# An antibody Fv against the HTH OST-type domain of MARF1

Target, the HTH OST-type domain of meiosis regulator and mRNA stability factor 1 (MARF1) from Bos taurus: SLYLFAKNVRSLLHTYHYQQLFLHEFSMAYSKYVGETLQPKTYGFSSVEELLGAIPQVVWIKGHGHKRIVVLKND

Starting antibody Fv: VH: QVQLVQSGAEVKKPGASVKVSCKAFGYTFTSSEMHWVRQAPGQGLEWVGWIYPGDGDTNYAQKFQGRVTMTRDTSISTAYMELSRLRSDDTAVYYCARDSVDRDIIFALDYWGQGTMVTVSS VL: DIQMTQSPSSVSASVGDRVTIACRASQSVLNFLNWYQQRPGKAPQLLIYAASSLQSGVPSRFSGSGSGTDFTLTINSLQPEDFATYYCQQNLIDPNTFGGGTKLEIK

The site combined strand residues of the target, among them Q20, F22, W60, K62 and I69, with a loop carrying G63, H64 and K67. In the starting design, heavy-chain E33, W50 and Y52 surrounded target H64. In CDR-H3, heavy-chain D99 formed a salt bridge with target K67, while heavy-chain I105 and F107 lay against the neighbouring surface. The light chain covered target Y18, Q20, W60, K62 and I69.

Residues are numbered sequentially along each chain, without an antibody numbering scheme. Every structure and binding effect described here was predicted by computation, and none was measured. Each variant was built on, and compared with, the best design so far, called the parent.

## CDR-H3 and CDR-L3 around target K62

Variant 1 tried heavy-chain I105V with F107E; binding to the target dropped, per the model. In the parent, heavy-chain I105 had rested on target F22 and I69, and heavy-chain F107 on target K62, G63, K67 and I69. The variant could not be placed reliably on the target, so its contacts were unknown.

Glutamate might seem a natural partner for two lysines, but lysine also has a long hydrocarbon stem that a ring can cover. Losing that cover was a plausible cost, although its effect could not be separated from that of the shorter valine. Neither substitution was kept.

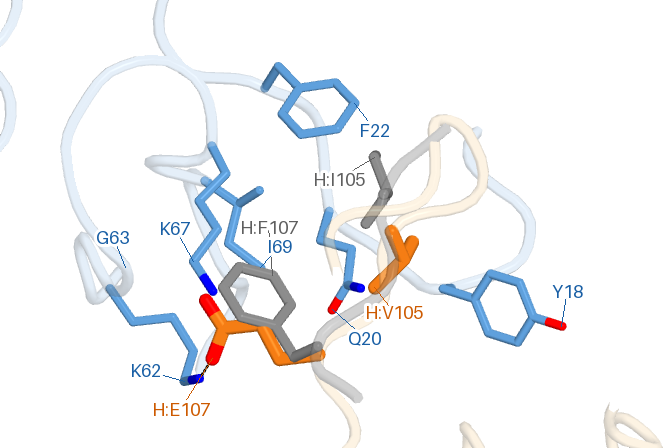
Heavy-chain F107E and I105V near target F22, K62, K67 and I69, with old side chains in gray, new ones in orange and target residues in blue. In every panel, a dashed line is a polar contact in that particular model; some don't hold up in repeat predictions, and the text doesn't count them.

Variant 2, heavy-chain F107Y, was predicted to be slightly affinity-enhancing. The ring stayed against target K62 and G63, and the tyrosine made a hydrogen bond to the backbone of target K67. Packing against target K67 and I69 fell away, as did the backbone hydrogen bond from heavy-chain I106 to target K67. This trade may explain why the gain was small. F107Y was carried forward.

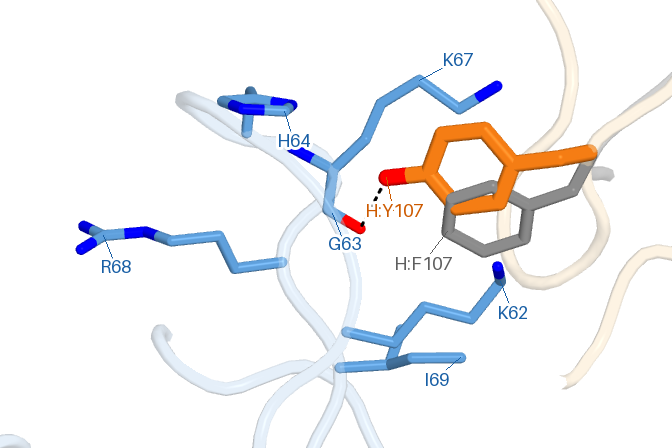
Heavy-chain F107Y with target K62, G63, H64, K67, R68 and I69.

In variant 3, under light-chain N91M, modelled binding to the target was improved. Asparagine and methionine made the same backbone hydrogen bond to target K62, so the direct contact did not explain the result. The differences appeared in CDR-H3, where heavy-chain I105 picked up packing with target L21 and I69, and heavy-chain I106 recovered its backbone bond to target K67. Methionine may have acted indirectly, helping to seat the adjacent heavy-chain loop. N91M joined F107Y in the parent.

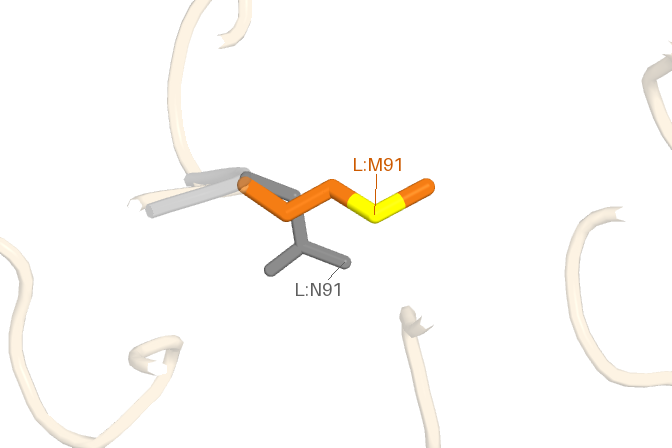
Light-chain N91M, with no target residue near enough to be drawn.

## The heavy chain along the target H64 loop

Variant 4 tried the reversion heavy-chain Y107F; predicted binding fell. Phenylalanine touched the same target residues as tyrosine did in this parent, K62, G63, K67 and I69, but it had no hydroxyl to bond with the K67 backbone. Heavy-chain D57 also lost contact with target H64, and heavy-chain I105 with target Q20 and L21. The hydrogen bond probably helped to position the surrounding loops as well as the ring itself. Tyrosine was retained.

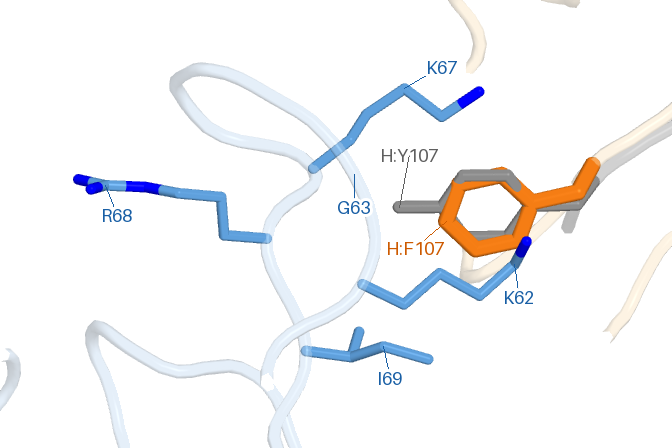
Heavy-chain Y107F beside target K62, G63, K67, R68 and I69.

Variant 5, heavy-chain W50Y with Y107F, was computed to be roughly affinity-preserving. The bond from heavy-chain position 107 to the target K67 backbone was again lost. Heavy-chain Y50 lay against target H64 as the tryptophan had, and heavy-chain D57 exchanged its packing on that histidine for a hydrogen bond.

Since Y107F alone had lowered predicted binding in the same parent, W50Y appeared to make up the difference. The smaller ring may have allowed the aspartate a better approach to the histidine. The parent was left unchanged.

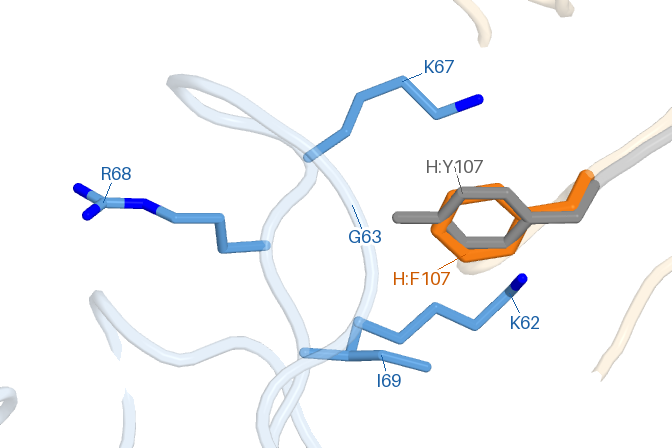
The heavy-chain Y107F substitution of variant 5, with target K62, G63, K67, R68 and I69.

In variant 6, under heavy-chain W50Y and R103S, predicted binding was improved. Heavy-chain Y50 kept the contact with target H64, and the hydrogen bond from heavy-chain D57 to that histidine appeared again, this time with heavy-chain Y107 in place. Heavy-chain position 103 only grazed target F22, whether it held arginine or serine.

The recurring bond suggested a contribution from W50Y. However, removing an arginine near a lysine-rich site could also have helped, and neither substitution was tested alone. Both were carried forward.

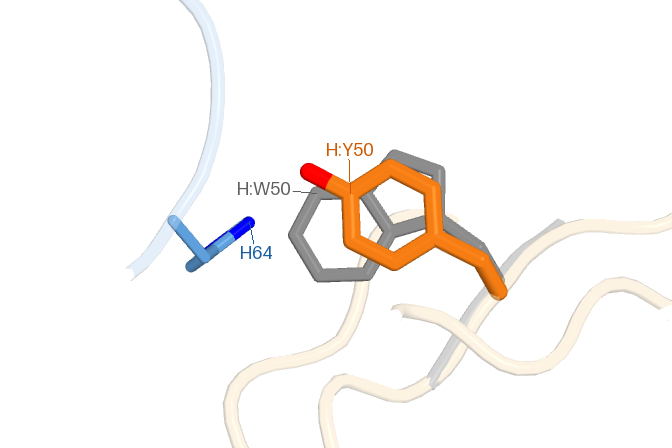
Heavy-chain W50Y next to target H64.

## CDR-H3 over target L21, F22 and K67

Variant 7 tried heavy-chain Y107F on the updated parent; binding dropped, per the model. Phenylalanine added a contact with target I69 but gave up the bond to the target K67 backbone. The neighbouring contacts shifted too. Heavy-chain I105 left target L21 and F22 and made a backbone hydrogen bond to target K67, while heavy-chain I106 met target I69.

Heavy-chain D104 also came close to the like-charged target E25, and heavy-chain D57 lost its packing against target H64. As in variant 4, the hydroxyl seemed to hold CDR-H3 in a favorable position. The reversion was set aside.

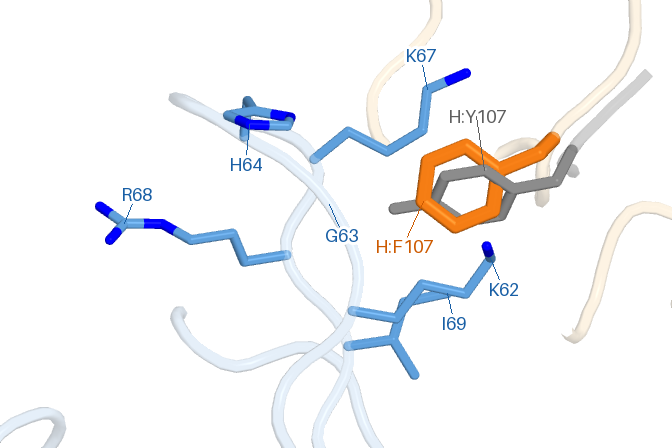
Heavy-chain Y107F among target K62, G63, H64, K67, R68 and I69.

Variant 8, heavy-chain I105T with Y107F, was predicted to be affinity-lowering. Threonine still touched target F22 and I69, but it met target Q20 in place of L21. Phenylalanine once more reached target I69 and lacked the bond to the K67 backbone, and heavy-chain D57 no longer lay against target H64.

A smaller, polar residue would be expected to suit the hydrophobic patch less well than isoleucine. Y107F had been unfavorable by itself, though, so the share due to threonine remained unclear. Neither was kept.

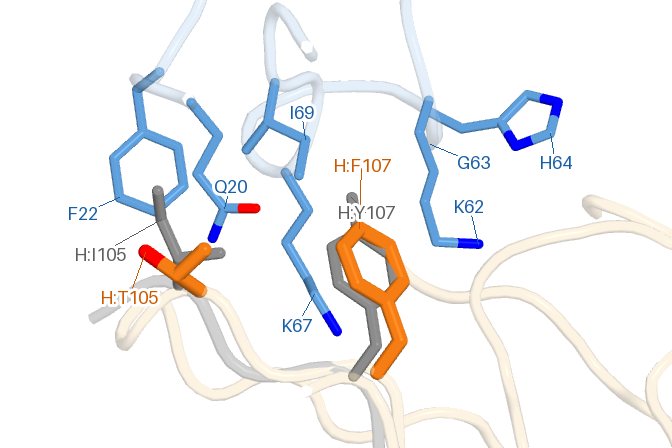
Heavy-chain Y107F and I105T with target Q20, F22, K62, K67 and I69.

In variant 9, under heavy-chain I105V alone, computed binding was impaired. Valine kept the contacts with target F22 and I69 but did not reach L21, and packing between heavy-chain D57 and target H64 was also lost. Both side chains are hydrophobic and branched at the beta carbon, so the likely difference was the reach of isoleucine's extra carbon. Isoleucine stayed.

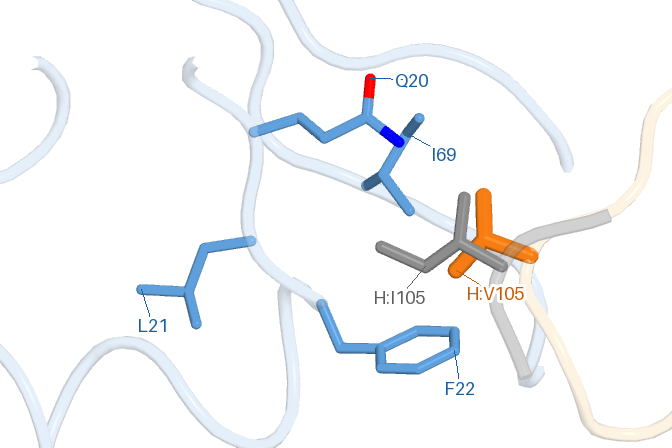
Heavy-chain I105V with target Q20, L21, F22 and I69.

## The light chain across target Q20 and W60

Variant 10 tried heavy-chain Y107F with light-chain L92W; modelled binding held about steady. Leucine had rested on target W60 and made a backbone hydrogen bond to target K62. Tryptophan kept both interactions and spread onto target K62 and V71. Heavy-chain F107 lost target G63 and the K67 backbone bond while gaining I69. Nearby, light-chain L30 met target Y18, and light-chain F32 came away from target K62 and I69.

Set against variant 7, this suggested that the broader tryptophan contact had offset the reversion. L92W was not tested with heavy-chain Y107 in place, and neither substitution was carried forward.

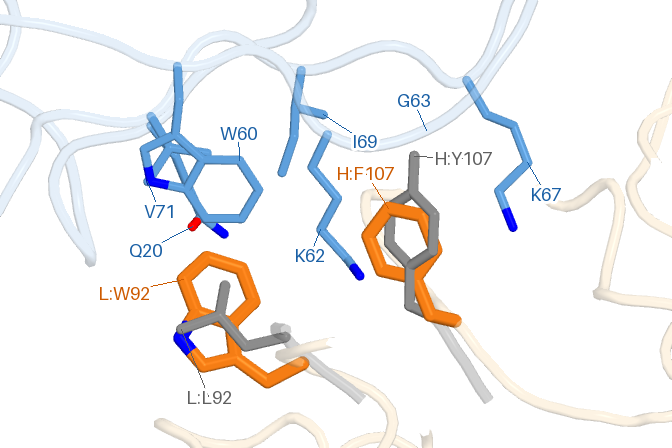
Heavy-chain Y107F and light-chain L92W with target W60, K62, K67, I69 and V71.

Variant 11, light-chain F32Y, was computed to be affinity-lowering. The ring remained against target Q20, K62 and I69, and the tyrosine added a hydrogen bond to Q20. Elsewhere, heavy-chain I105 lost target L21, and heavy-chain D57 lost its packing on target H64. The new bond may not have repaid the cost of stripping water from the hydroxyl, or it may have nudged the heavy chain out of position. Phenylalanine was retained.

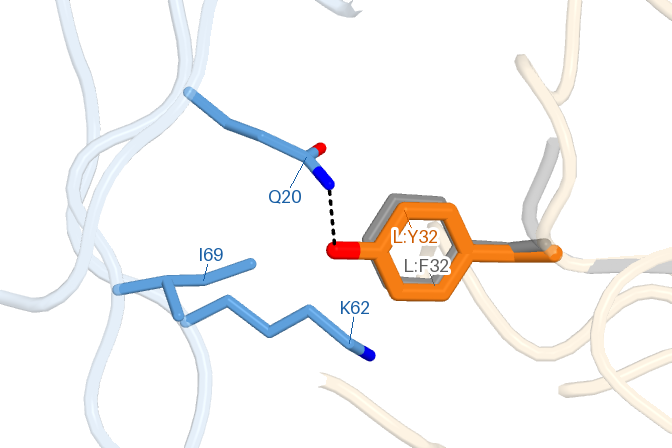
Light-chain F32Y with target Q20, K62 and I69.

In variant 12, under light-chain L92Y, predicted binding was impaired. Tyrosine preserved the contact with target W60 and the backbone bond to target K62. It also reached target N74, lying against it and bonding to its backbone, and light-chain S28 gained a backbone hydrogen bond to the same residue.

Only the packing of heavy-chain D57 on target H64 was lost, so the contacts did not readily explain the decline. Unlike tryptophan, tyrosine did not cover target V71, a hint that the two rings were not interchangeable here. Leucine stayed.

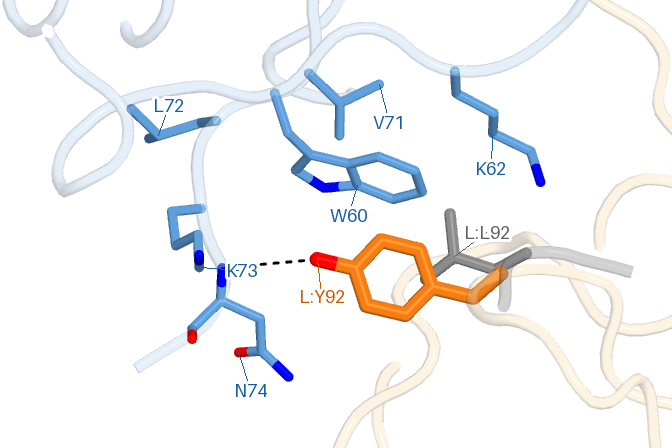
Light-chain L92Y with target W60, K62, V71 and N74.

Variant 13 tried light-chain F32S; binding fell sharply, per the model. Phenylalanine had bridged target Q20, K62 and I69, whereas serine made no lasting contact with the target. Heavy-chain Y107 also lost target G63. New contacts formed, from light-chain L30 to target Y18 and Q20 and from light-chain S28 to target N74, but they apparently could not make up for the missing ring. The substitution was discarded.

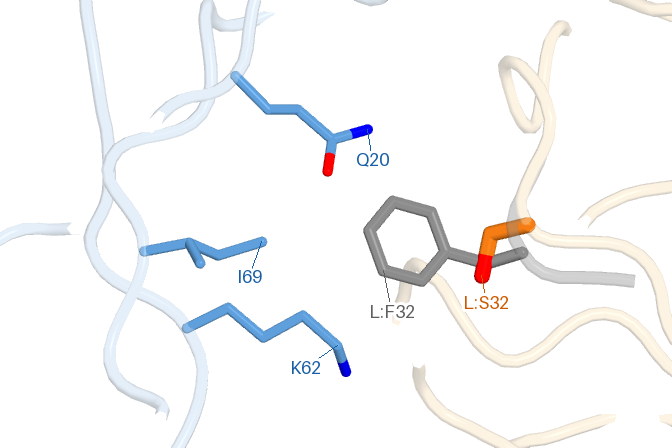
Light-chain F32S with target Q20, K62 and I69.

## CDR-H3 beside target K67

Variant 14, heavy-chain S100D with Y107E, was predicted to be strongly affinity-lowering. In the parent, heavy-chain S100 had made a backbone hydrogen bond to target K67, while heavy-chain Y107 had covered target K62, G63 and K67 and bonded to the K67 backbone. No dependable bound arrangement emerged for the variant.

Target K67 already had a salt-bridge partner in heavy-chain D99, so the substitutions may have crowded negative charge into the loop while removing its aromatic anchor. Their separate effects were unknown, and neither was kept.

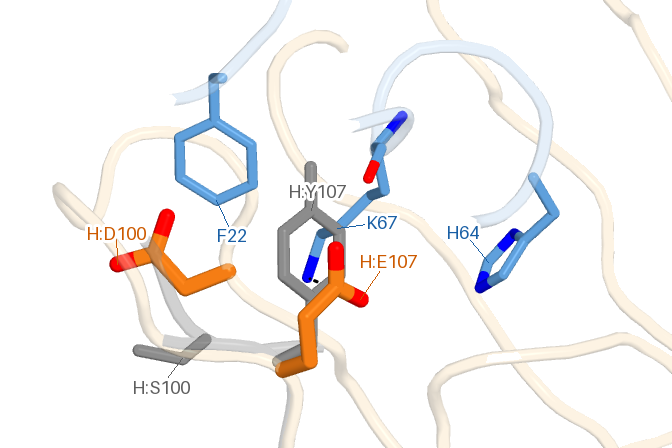
Heavy-chain Y107E and S100D with target F22, H64 and K67, the old binder laid onto the new pose.

## The whole interface

The best design was variant 6, which carried heavy-chain W50Y, R103S and F107Y together with light-chain N91M. Its predicted binding was far better than that of the starting design, and its interface was modelled with moderate confidence.

Final design: VH: QVQLVQSGAEVKKPGASVKVSCKAFGYTFTSSEMHWVRQAPGQGLEWVGYIYPGDGDTNYAQKFQGRVTMTRDTSISTAYMELSRLRSDDTAVYYCARDSVDSDIIYALDYWGQGTMVTVSS VL: DIQMTQSPSSVSASVGDRVTIACRASQSVLNFLNWYQQRPGKAPQLLIYAASSLQSGVPSRFSGSGSGTDFTLTINSLQPEDFATYYCQQMLIDPNTFGGGTKLEIK

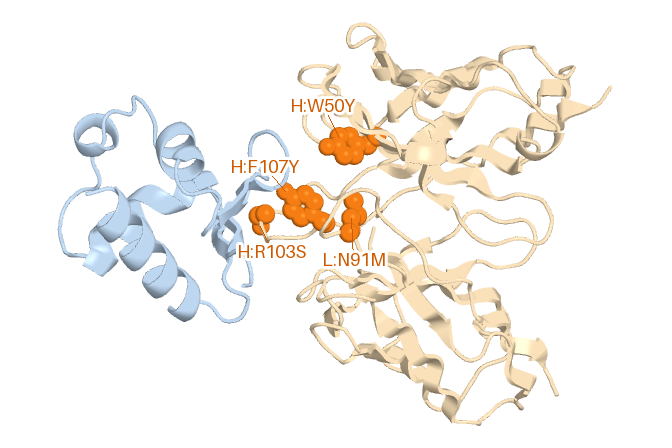
The whole final complex, with the target in pale blue, the binder in pale orange and side chains that differ from the start as orange spheres.

The predictions favored a binder that covered the surface around target K62, K67 and I69 with rings and hydrophobic side chains. Heavy-chain position 107 did best with tyrosine, which both packed and bonded to the target K67 backbone. Heavy-chain position 105 favored isoleucine, long enough to span target L21, F22 and I69. Light-chain position 32 favored phenylalanine over tyrosine and, by a wide margin, over serine.

Around that core, the predictions favored methionine at light-chain position 91, probably for an indirect reason. Leucine served at light-chain position 92, with tryptophan a possibility never tested alone. Tyrosine at heavy-chain position 50 and serine at 103 were favored as a pair. In that design, heavy-chain E33, Y50, Y52 and D57 enclosed target H64, and heavy-chain D99 kept its salt bridge to target K67.

The changes to avoid were shortening heavy-chain I105, removing the ring of light-chain F32 or the hydroxyl of heavy-chain Y107, and placing tyrosine at light-chain position 32 or 92, where new hydrogen bonds came with weaker predicted binding. Both variants with glutamate at heavy-chain position 107 also fared badly, each alongside another substitution, which suggested that nearby lysines were not reason enough to trade a well-seated ring for an acid.